# Design review: a minibinder for Porphyromonas ferritin

The target is ferritin from Porphyromonas.

Target sequence: MKMTERLIAAINEQINKELYSAYLYRSMAMDTAERALDGVTNWLNLQSREEMGHAETMISYLEGRGVRPELKPIAGVPNSFGTLREILTQSLHHEQSITKSIEEIVKMATEDHDYGVRIFFEKFVVEQEEEEENAQHNLDRLDLIGEGAIAIFDKEMGMRE

Starting binder: RRTERELAMSIARYLAAAYAESGDPDDEANLNQVLFFLQWLAEDFTDDDADEVEAEFRRRRAS

Co-folded model of the target and the binder:
């Protein structure tokens, strides 16, 4: 079955969003490193690598379907972010926007009867449930521990492998 | 499975072409920043690799 041009375009846009995510988390990590938040920095760097992995997987999927990916310029990211809570909130909202775009691809694939794309991207829908849960959990932990004990929160974030 | 360098180089070449077609005066600076990100990501993606990609960008922009 040949993939429709609109679905190819949507997947290329998703690849660009995953590359942007990797770039964004890396920029956040450089900011937190300057603040001596080594644990948060570790968490964000690992998240950056995971987003790159998502982009790689989607690129490989297109290639396996006989489609040459078309990568677009990655938008600039901020060099400076707000408070730690604002960084975690931005991360949650970012993951929520990624979930919406992945769900639109699943909807489009269903309408096109492209069940290969549908099944492939449904795996990312499940992955996004975990990403949003993790992002929300980080906020909940910061609120519970309190910003007055930020070193404790930071140590906890540094336990990610 | 591609090595980290092979992935970084593939992505970098795609992006160089995309930035060259964009026509934005900031494209080279933006590409450079992404190349620094890719060097962090892939230890085997060297300064020489990044220079090659940037030279390719310049050749495409000049065409």
């Amino acid at each position: 079955m040949k993939m429709t041009e609109r679905l190819i375009a949507a997947i290329n846009e998703q690849i660009n969003k995953e590359l942007y995510s990797a770039y964004l988390y890396r920029s956040m990590a450089m900011d937190t490193a300057e603040r001596a938040l080594d644990g948060v920095t570790n968490w964000l760097n690992l998240q950056s690598r995971e987003e790159m992995g998502h982009a790689e997987t989607m690129i490989s999927y297109l290639e396996g379907r006989g489609v040459r990916p078309e990568l677009k310029p990655i938008a600039g990211v901020p060099n400076s972010f707000g408070t730690l809570r604002e960084i975690l909130t931005q991360s949650l909202h970012h993951e929520q926007s990624i979930t919406k775009s992945i769900e639109e691809i699943v909807k489009m694939a269903t309408e096109d009867h492209d069940y290969g794309v549908r099944i492939f991207f449904e795996k990312f829908v499940v992955e996004q449930e975990e990403e949003e849960e993790n992002a929300q959990h980080n906020l909940d932990r910061l609120d519970l521990i309190g910003e007055g004990a930020i070193a404790i929160f930071d140590k906890e974030m540094g336990m990610r492998e | 499975r591609r090595t980290e360098r092979e992935l970084a180089m593939s992505i970098a070449r795609y992006l160089a072409a995309a930035y060259a077609e964009s026509g934005d005066p900031d494209d080279e600076a933006n590409l450079n920043q992404v190349l620094f990100f890719l060097q962090w990501l892939a230890e085997d993606f060297t300064d020489d690799d990044a220079d090659e990609v940037e030279a390719e960008f310049r050749r495409r922009r000049a065409s």

All structures and changes in binding described here are computed predictions, not measurements.

## L7Y

Next to the starting design, the L7Y candidate is predicted to bind about equally well. Leu7, in the binder's first helix, lies against target Glu56, and tyrosine does the same, suggesting some freedom in side-chain size here. The starting sequence remains the working design.

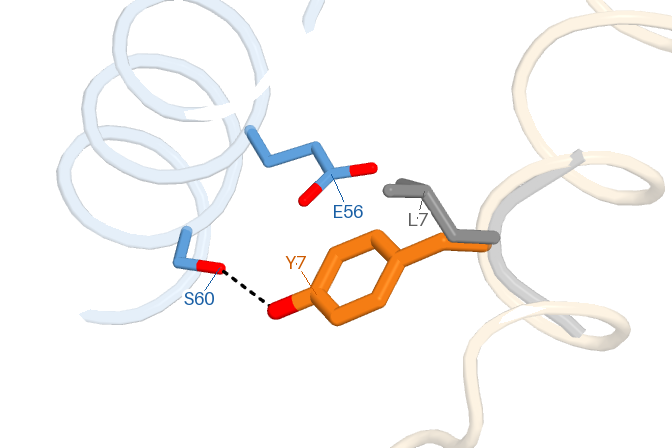
L7Y beside target Glu56 and Ser60, with the old side chain gray, the new one orange and target residues blue. Dashes in these pictures mark polar contacts in a single prediction; the description keeps to bonds found in a majority of the models.

## F37M

Our model estimates that F37M greatly diminishes binding. Phe37, in the binder's second helix, rests against target Ala22, Tyr23, Arg26 and Met52. Methionine loses Met52, the pose shifts, and binder Trp40 leaves target Ser48. A flexible chain probably fills this site less well than a flat ring.

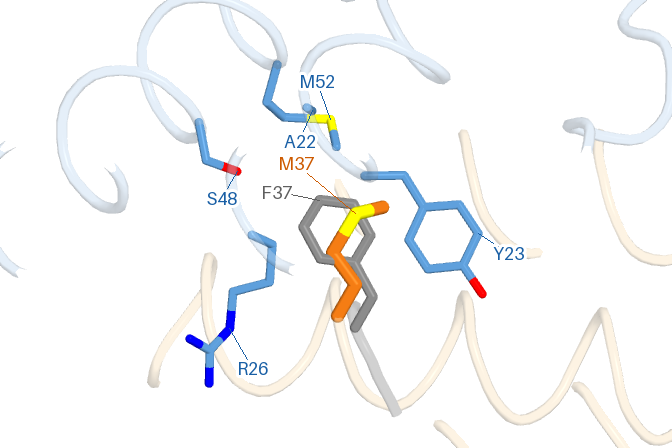
F37M among target Ala22, Tyr23, Arg26, Ser48 and Met52.

## L38P

If the binder takes on L38P, its engagement is expected to be severely impaired. Leu38 only grazes target Met52, yet the candidate cannot be placed reliably. Proline lacks the backbone NH that a helix needs, so it plausibly distorts the second helix.

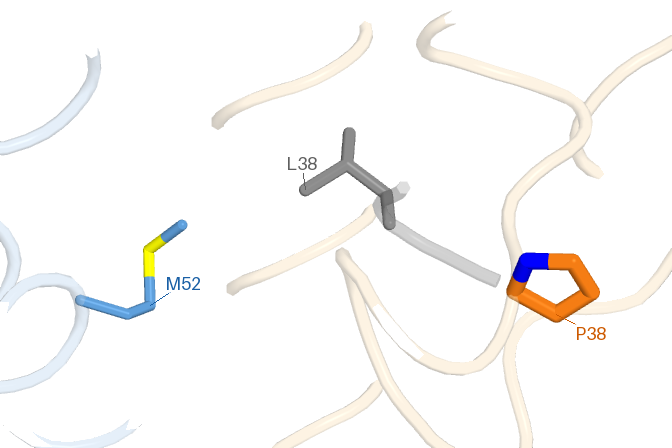
L38P near target Met52, laid onto the working design's pose.

## R1K, L7I and L15K

The candidate with R1K, L7I and L15K is predicted to bind far less avidly than the working design, and its position is uncertain. Originally, binder Arg1 has no steady partner, while Leu7 and Leu15 meet target Glu56 and Ile74, respectively. Putting lysine's charge against nonpolar Ile74 is a possible cause, though it is not isolated.

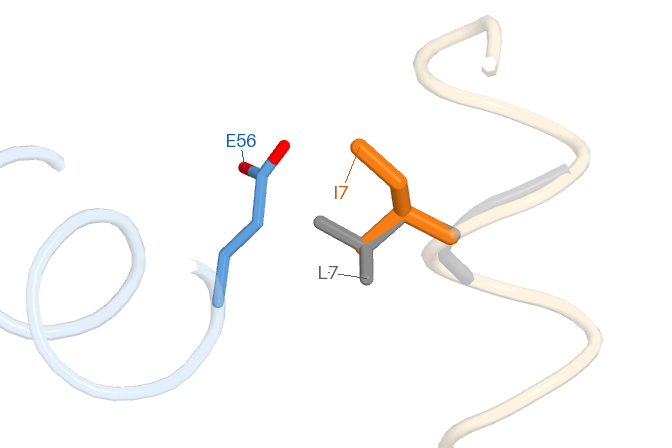
L7I near target Glu56, laid onto the working design's pose.

## F37M and L41M

Compared with the working design, the F37M and L41M candidate binds worse in the model. Binder Met37 keeps the ring's partners this time. Met41 retains Leu41's contact with target Met52 and its backbone hydrogen bond to Arg49, but leans on Ser48 instead of Arg49. Elsewhere, binder Ile11, Tyr14 and Gln33 gain contacts, while Val34 and Trp40 lose some. The penalty is smaller than for F37M alone, so L41M may partly compensate.

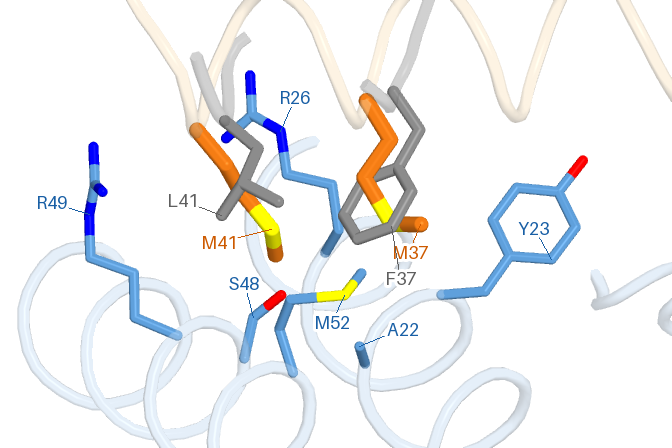
F37M and L41M among target Ala22, Tyr23, Arg26, Ser48, Arg49 and Met52.

## Y14W and W40I

Our model estimates that Y14W with W40I sharply reduces binding, leaving no dependable pose. Binder Tyr14 originally touches target Leu71. Binder Trp40 spans target Arg26, Asn45, Ser48 and Arg49, with a backbone hydrogen bond to Arg49. Isoleucine probably cannot cover that surface, although either substitution could be responsible.

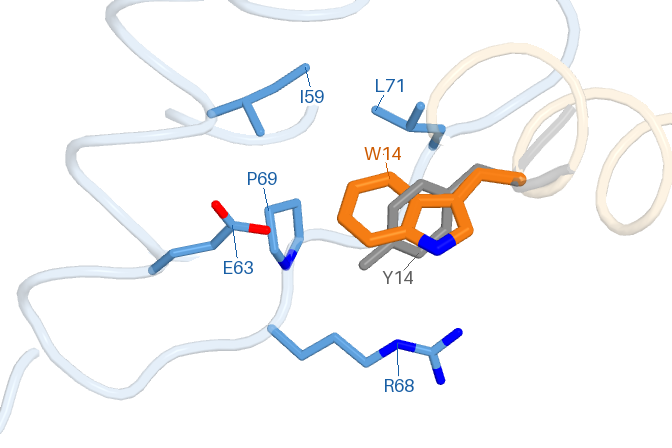
Y14W near target Ile59, Glu63, Arg68, Pro69 and Leu71.

## R2F, L15R and L38M

With R2F, L15R and L38M, engagement is expected to be much weaker, and no clear binding arrangement emerges. Binder Arg2 gives up the charge that pairs with target Glu63, position 15 again brings a charge toward target Ile74, and position 38 changes beside target Met52. Their effects cannot be separated.

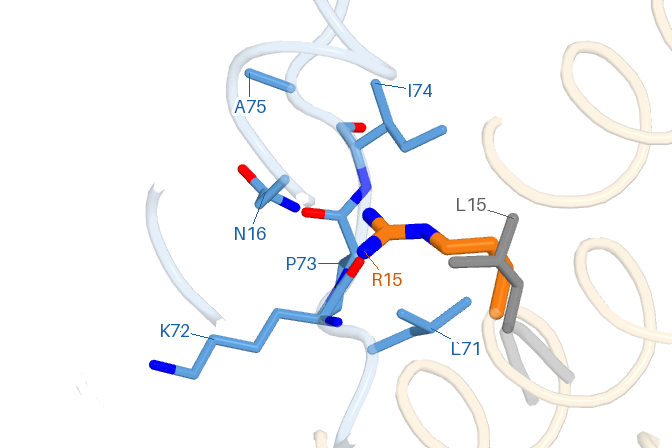
L15R near target Leu71, Pro73 and Ile74, laid onto the working design's pose.

## R2L

The R2L candidate is predicted to bind less avidly than the working design. Arg2, in the binder's opening loop, forms a salt bridge with target Glu63, whereas leucine finds no lasting contact. Leaving that acid without a positive partner probably explains the loss.

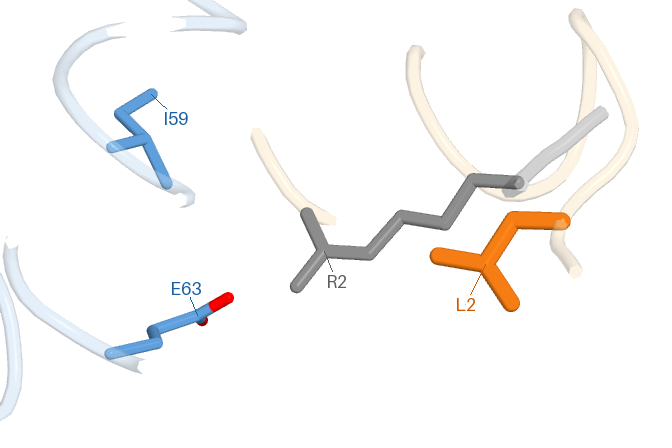
R2L near target Ile59 and Glu63.

## I11D, Y14F and F37L

Next to the working design, the I11D, Y14F and F37L candidate is predicted to bind far worse, with no trustworthy placement. Binder Ile11 normally nestles against target Ile59 and Leu71, an unfavorable setting for aspartate. Losing the binder's Tyr14 hydroxyl or Phe37 ring may also contribute.

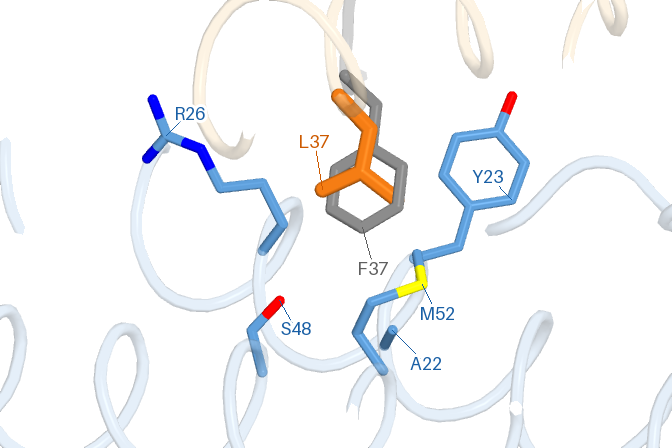
F37L among target Ala22, Tyr23, Arg26, Ser48 and Met52.

## R1Q, A18I and F37W

Our model estimates a large loss of binding from R1Q, A18I and F37W, and cannot settle on a pose. Binder Ala18 originally sits against target Lys72 and Pro73. Enlarging it or binder Phe37 could crowd the interface, while position 1 has no steady contact to lose.

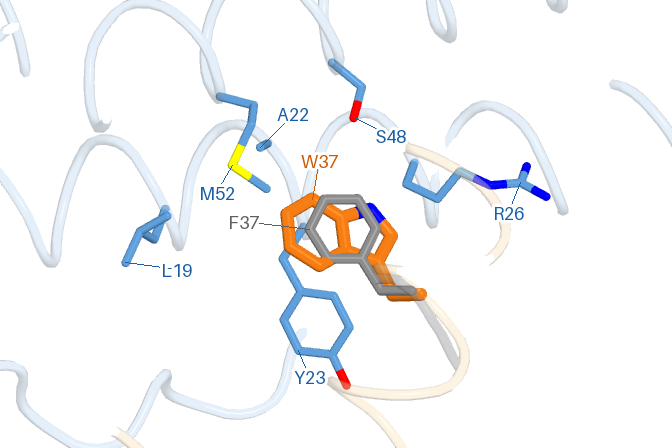
F37W among target Leu19, Ala22, Tyr23, Arg26, Ser48 and Met52.

## R1A, R2K and A18V

If the binder adopts R1A, R2K and A18V, engagement is expected to suffer greatly. Its placement is again unresolved. Lysine keeps the charge facing target Glu63 but has less reach, and valine adds branching beside target Lys72 and Pro73. Crowding at binder position 18 is again plausible but unproven.

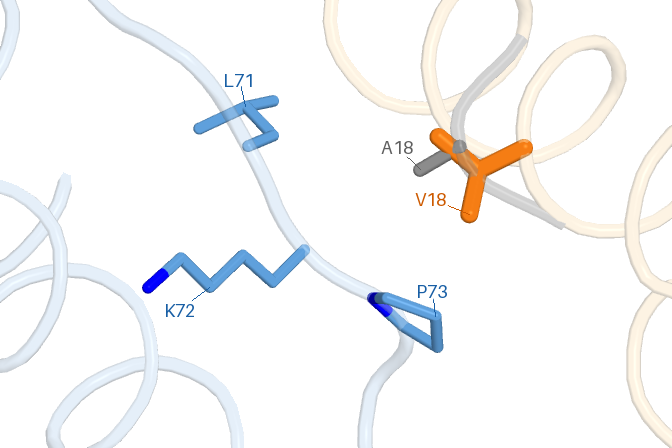
A18V beside target Leu71, Lys72 and Pro73.

## Y14R and A29Q

The Y14R and A29Q candidate is predicted to bind far more avidly, and it becomes the working design. Where binder Tyr14 touches only target Leu71, Arg14 also lies along Pro69 and forms a salt bridge with Glu63. Arginine suits this mixed surface, offering a hydrocarbon stem and a charged tip. Binder position 29 makes no steady contact in either form, so Y14R is the likelier contributor, though it is not tested alone.

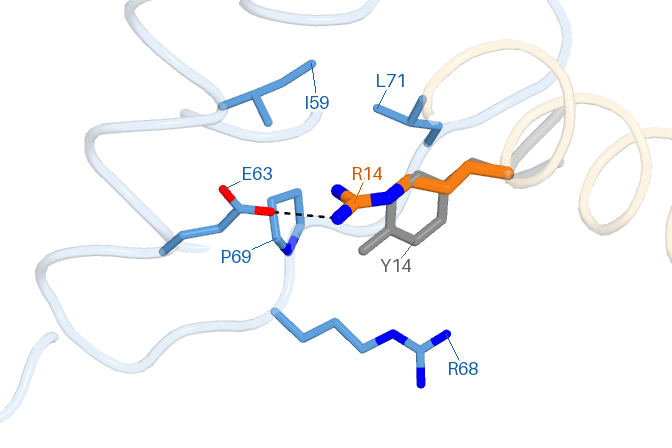
Y14R near target Ile59, Glu63, Arg68, Pro69 and Leu71.

## L15Q and F37I

Against the new working design, the L15Q and F37I candidate is computed to bind far worse and has no reliable pose. Binder Leu15, now touching target Leu71 and Ile74, turns polar, and position 37 loses its ring beside target Tyr23. Either could undermine nonpolar packing.

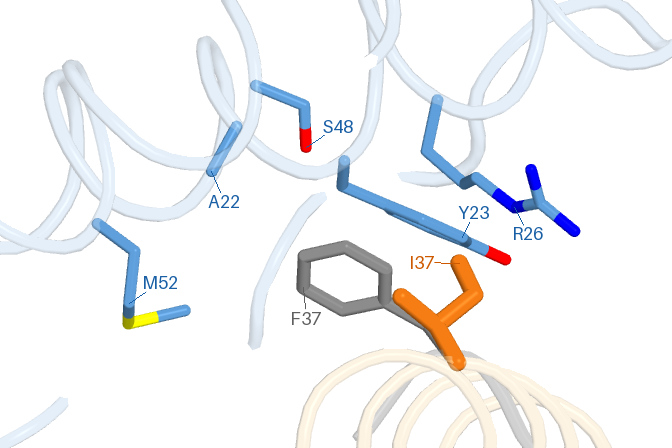
F37I near target Ala22, Tyr23, Arg26 and Met52, laid onto the working design's pose.

## E4Q, L38F and R61A

Our model estimates that E4Q, L38F and R61A leave binding about unchanged, so they are not kept. Binder positions 4 and 61 have no steady partners before or after. Binder Phe38 makes fuller contact with target Met52 than leucine does, but neighboring Phe37 loses that contact, perhaps an even trade.

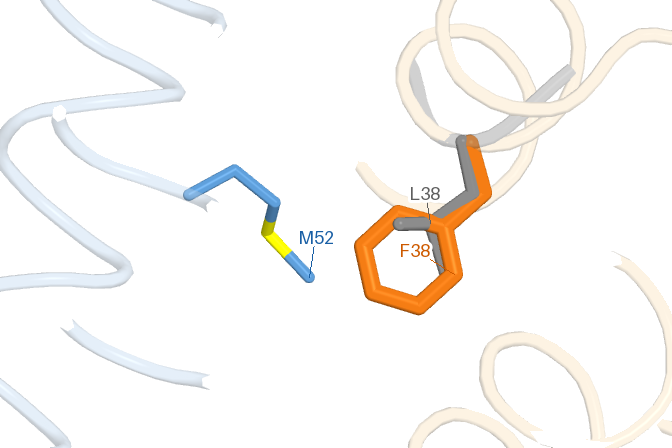
L38F beside target Met52.

## R14H, F37M and L41I

With R14H, F37M and L41I, engagement is expected to be heavily impaired. Binder His14 keeps target Leu71 but loses Glu63 and Pro69. Binder Met37 loses target Met52, and Ile41 lacks the backbone hydrogen bond to target Arg49. The pose shifts and binder Leu15, Val34 and Trp40 also shed contacts, suggesting damage spread across both helices.

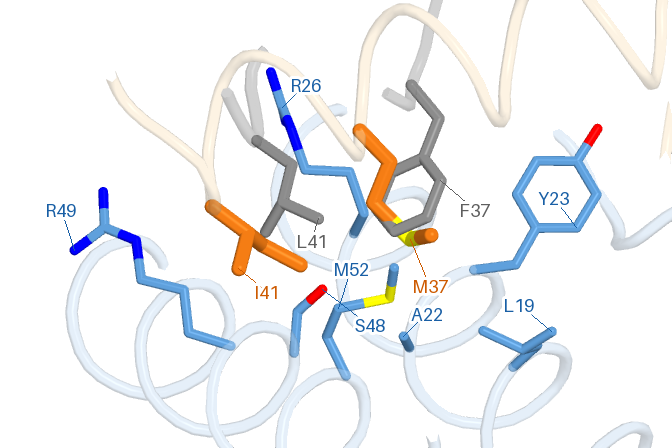
F37M and L41I among target Ala22, Tyr23, Arg26, Arg49 and Met52.

## I11K and Y19W

The I11K and Y19W candidate is predicted to bind much less avidly, and the model cannot position it with confidence. Lysine brings a charge toward target Ile59. Tryptophan replaces binder Tyr19, which rests on target Pro73 and hydrogen-bonds to the Ile74 backbone. Either change could account for the loss.

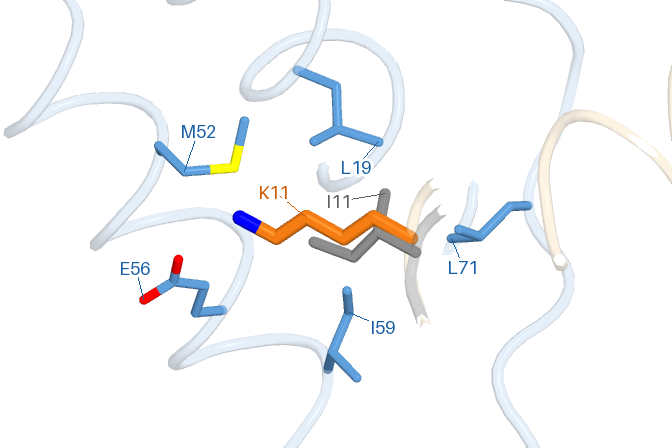
I11K near target Leu19, Ile59 and Leu71, laid onto the working design's pose.

## A8L

Next to the working design, the A8L candidate is predicted to bind better, and it is carried forward. Ala8, in the binder's first helix, has no steady contact, whereas leucine brushes target Met52 and Glu56. Binder Phe37 meanwhile loses Met52. These light contacts do not fully explain the gain.

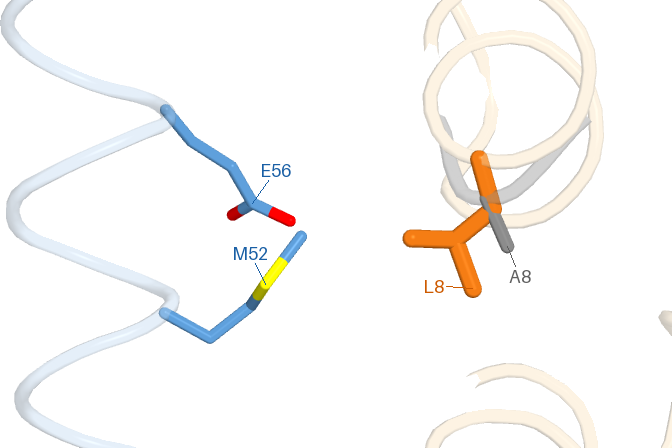
A8L near target Met52 and Glu56.

## R2E and L8I

Our model estimates little change in binding from R2E with L8I, and neither is kept. Binder Ile8 skims target Met52 and Glu56 as leucine does. Position 2 loses its salt bridge to target Glu63, without the penalty seen for R2L. Binder Arg14 now also pairs with that acid, which may make Arg2 dispensable.

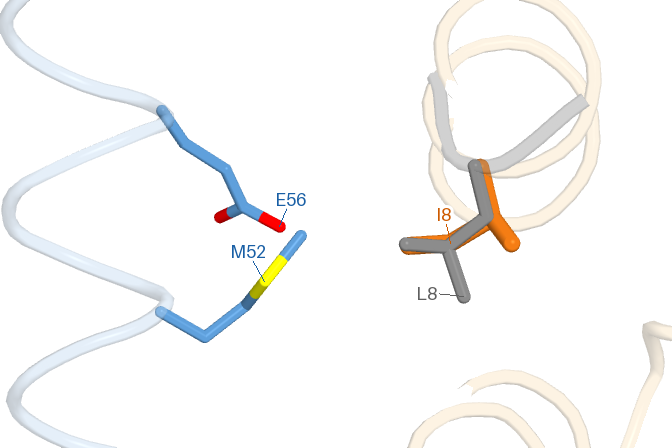
L8I near target Met52 and Glu56.

## A17E, L38F and E54L

If the binder takes on A17E, L38F and E54L, engagement is expected to be enhanced, and all are kept. Binder Phe38 settles against target Met52, and this time Phe37 has no Met52 contact to lose, which may explain the difference from the earlier L38F candidate. Binder positions 17 and 54, in the first and third helices, make no steady target contact but could contribute indirectly.

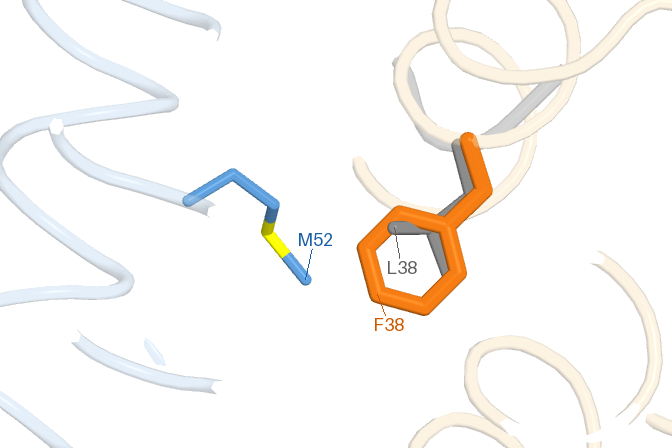
L38F beside target Met52.

## The final design and what this target wants

The best design overall carries A8L, Y14R, A17E, A29Q, L38F and E54L. It is predicted to bind far better than the start, with a confidently modelled interface.

Final binder: RRTERELLMSIARRLAEAYAESGDPDDEQNLNQVLFFFQWLAEDFTDDDADEVLAEFRRRRAS

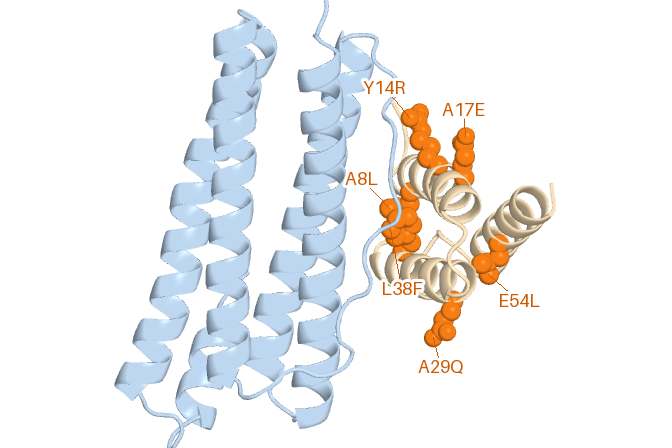
The final complex, with the target pale blue, the binder pale orange and substituted side chains as orange spheres.

Along the binder's first helix, the predictions favor arginine at position 14, which pairs with target Glu63 and hydrogen-bonds to the Pro69 backbone despite the nearby positive Arg68. They also favor nonpolar side chains at binder positions 11 and 15, covering target Ile59, Leu71 and Ile74, and leucine or isoleucine at 8. Small Ala18 and hydrogen-bonding Tyr19 appear worth keeping, while position 7 accepts leucine or tyrosine.

On the second helix, they favor Phe37 against target Ala22, Tyr23 and Arg26, broad Trp40 across target Asn45, Ser48 and Arg49, and nonpolar Phe38 and Leu41 on target Met52.

The predictions argue against proline at binder position 38, methionine at 37, and leaving target Glu63 unpaired. They also disfavor charge at binder position 11, charged or polar residues at 15, bulk at 18, and other replacements tried for Phe37 or Trp40, although those warnings rest on combined substitutions.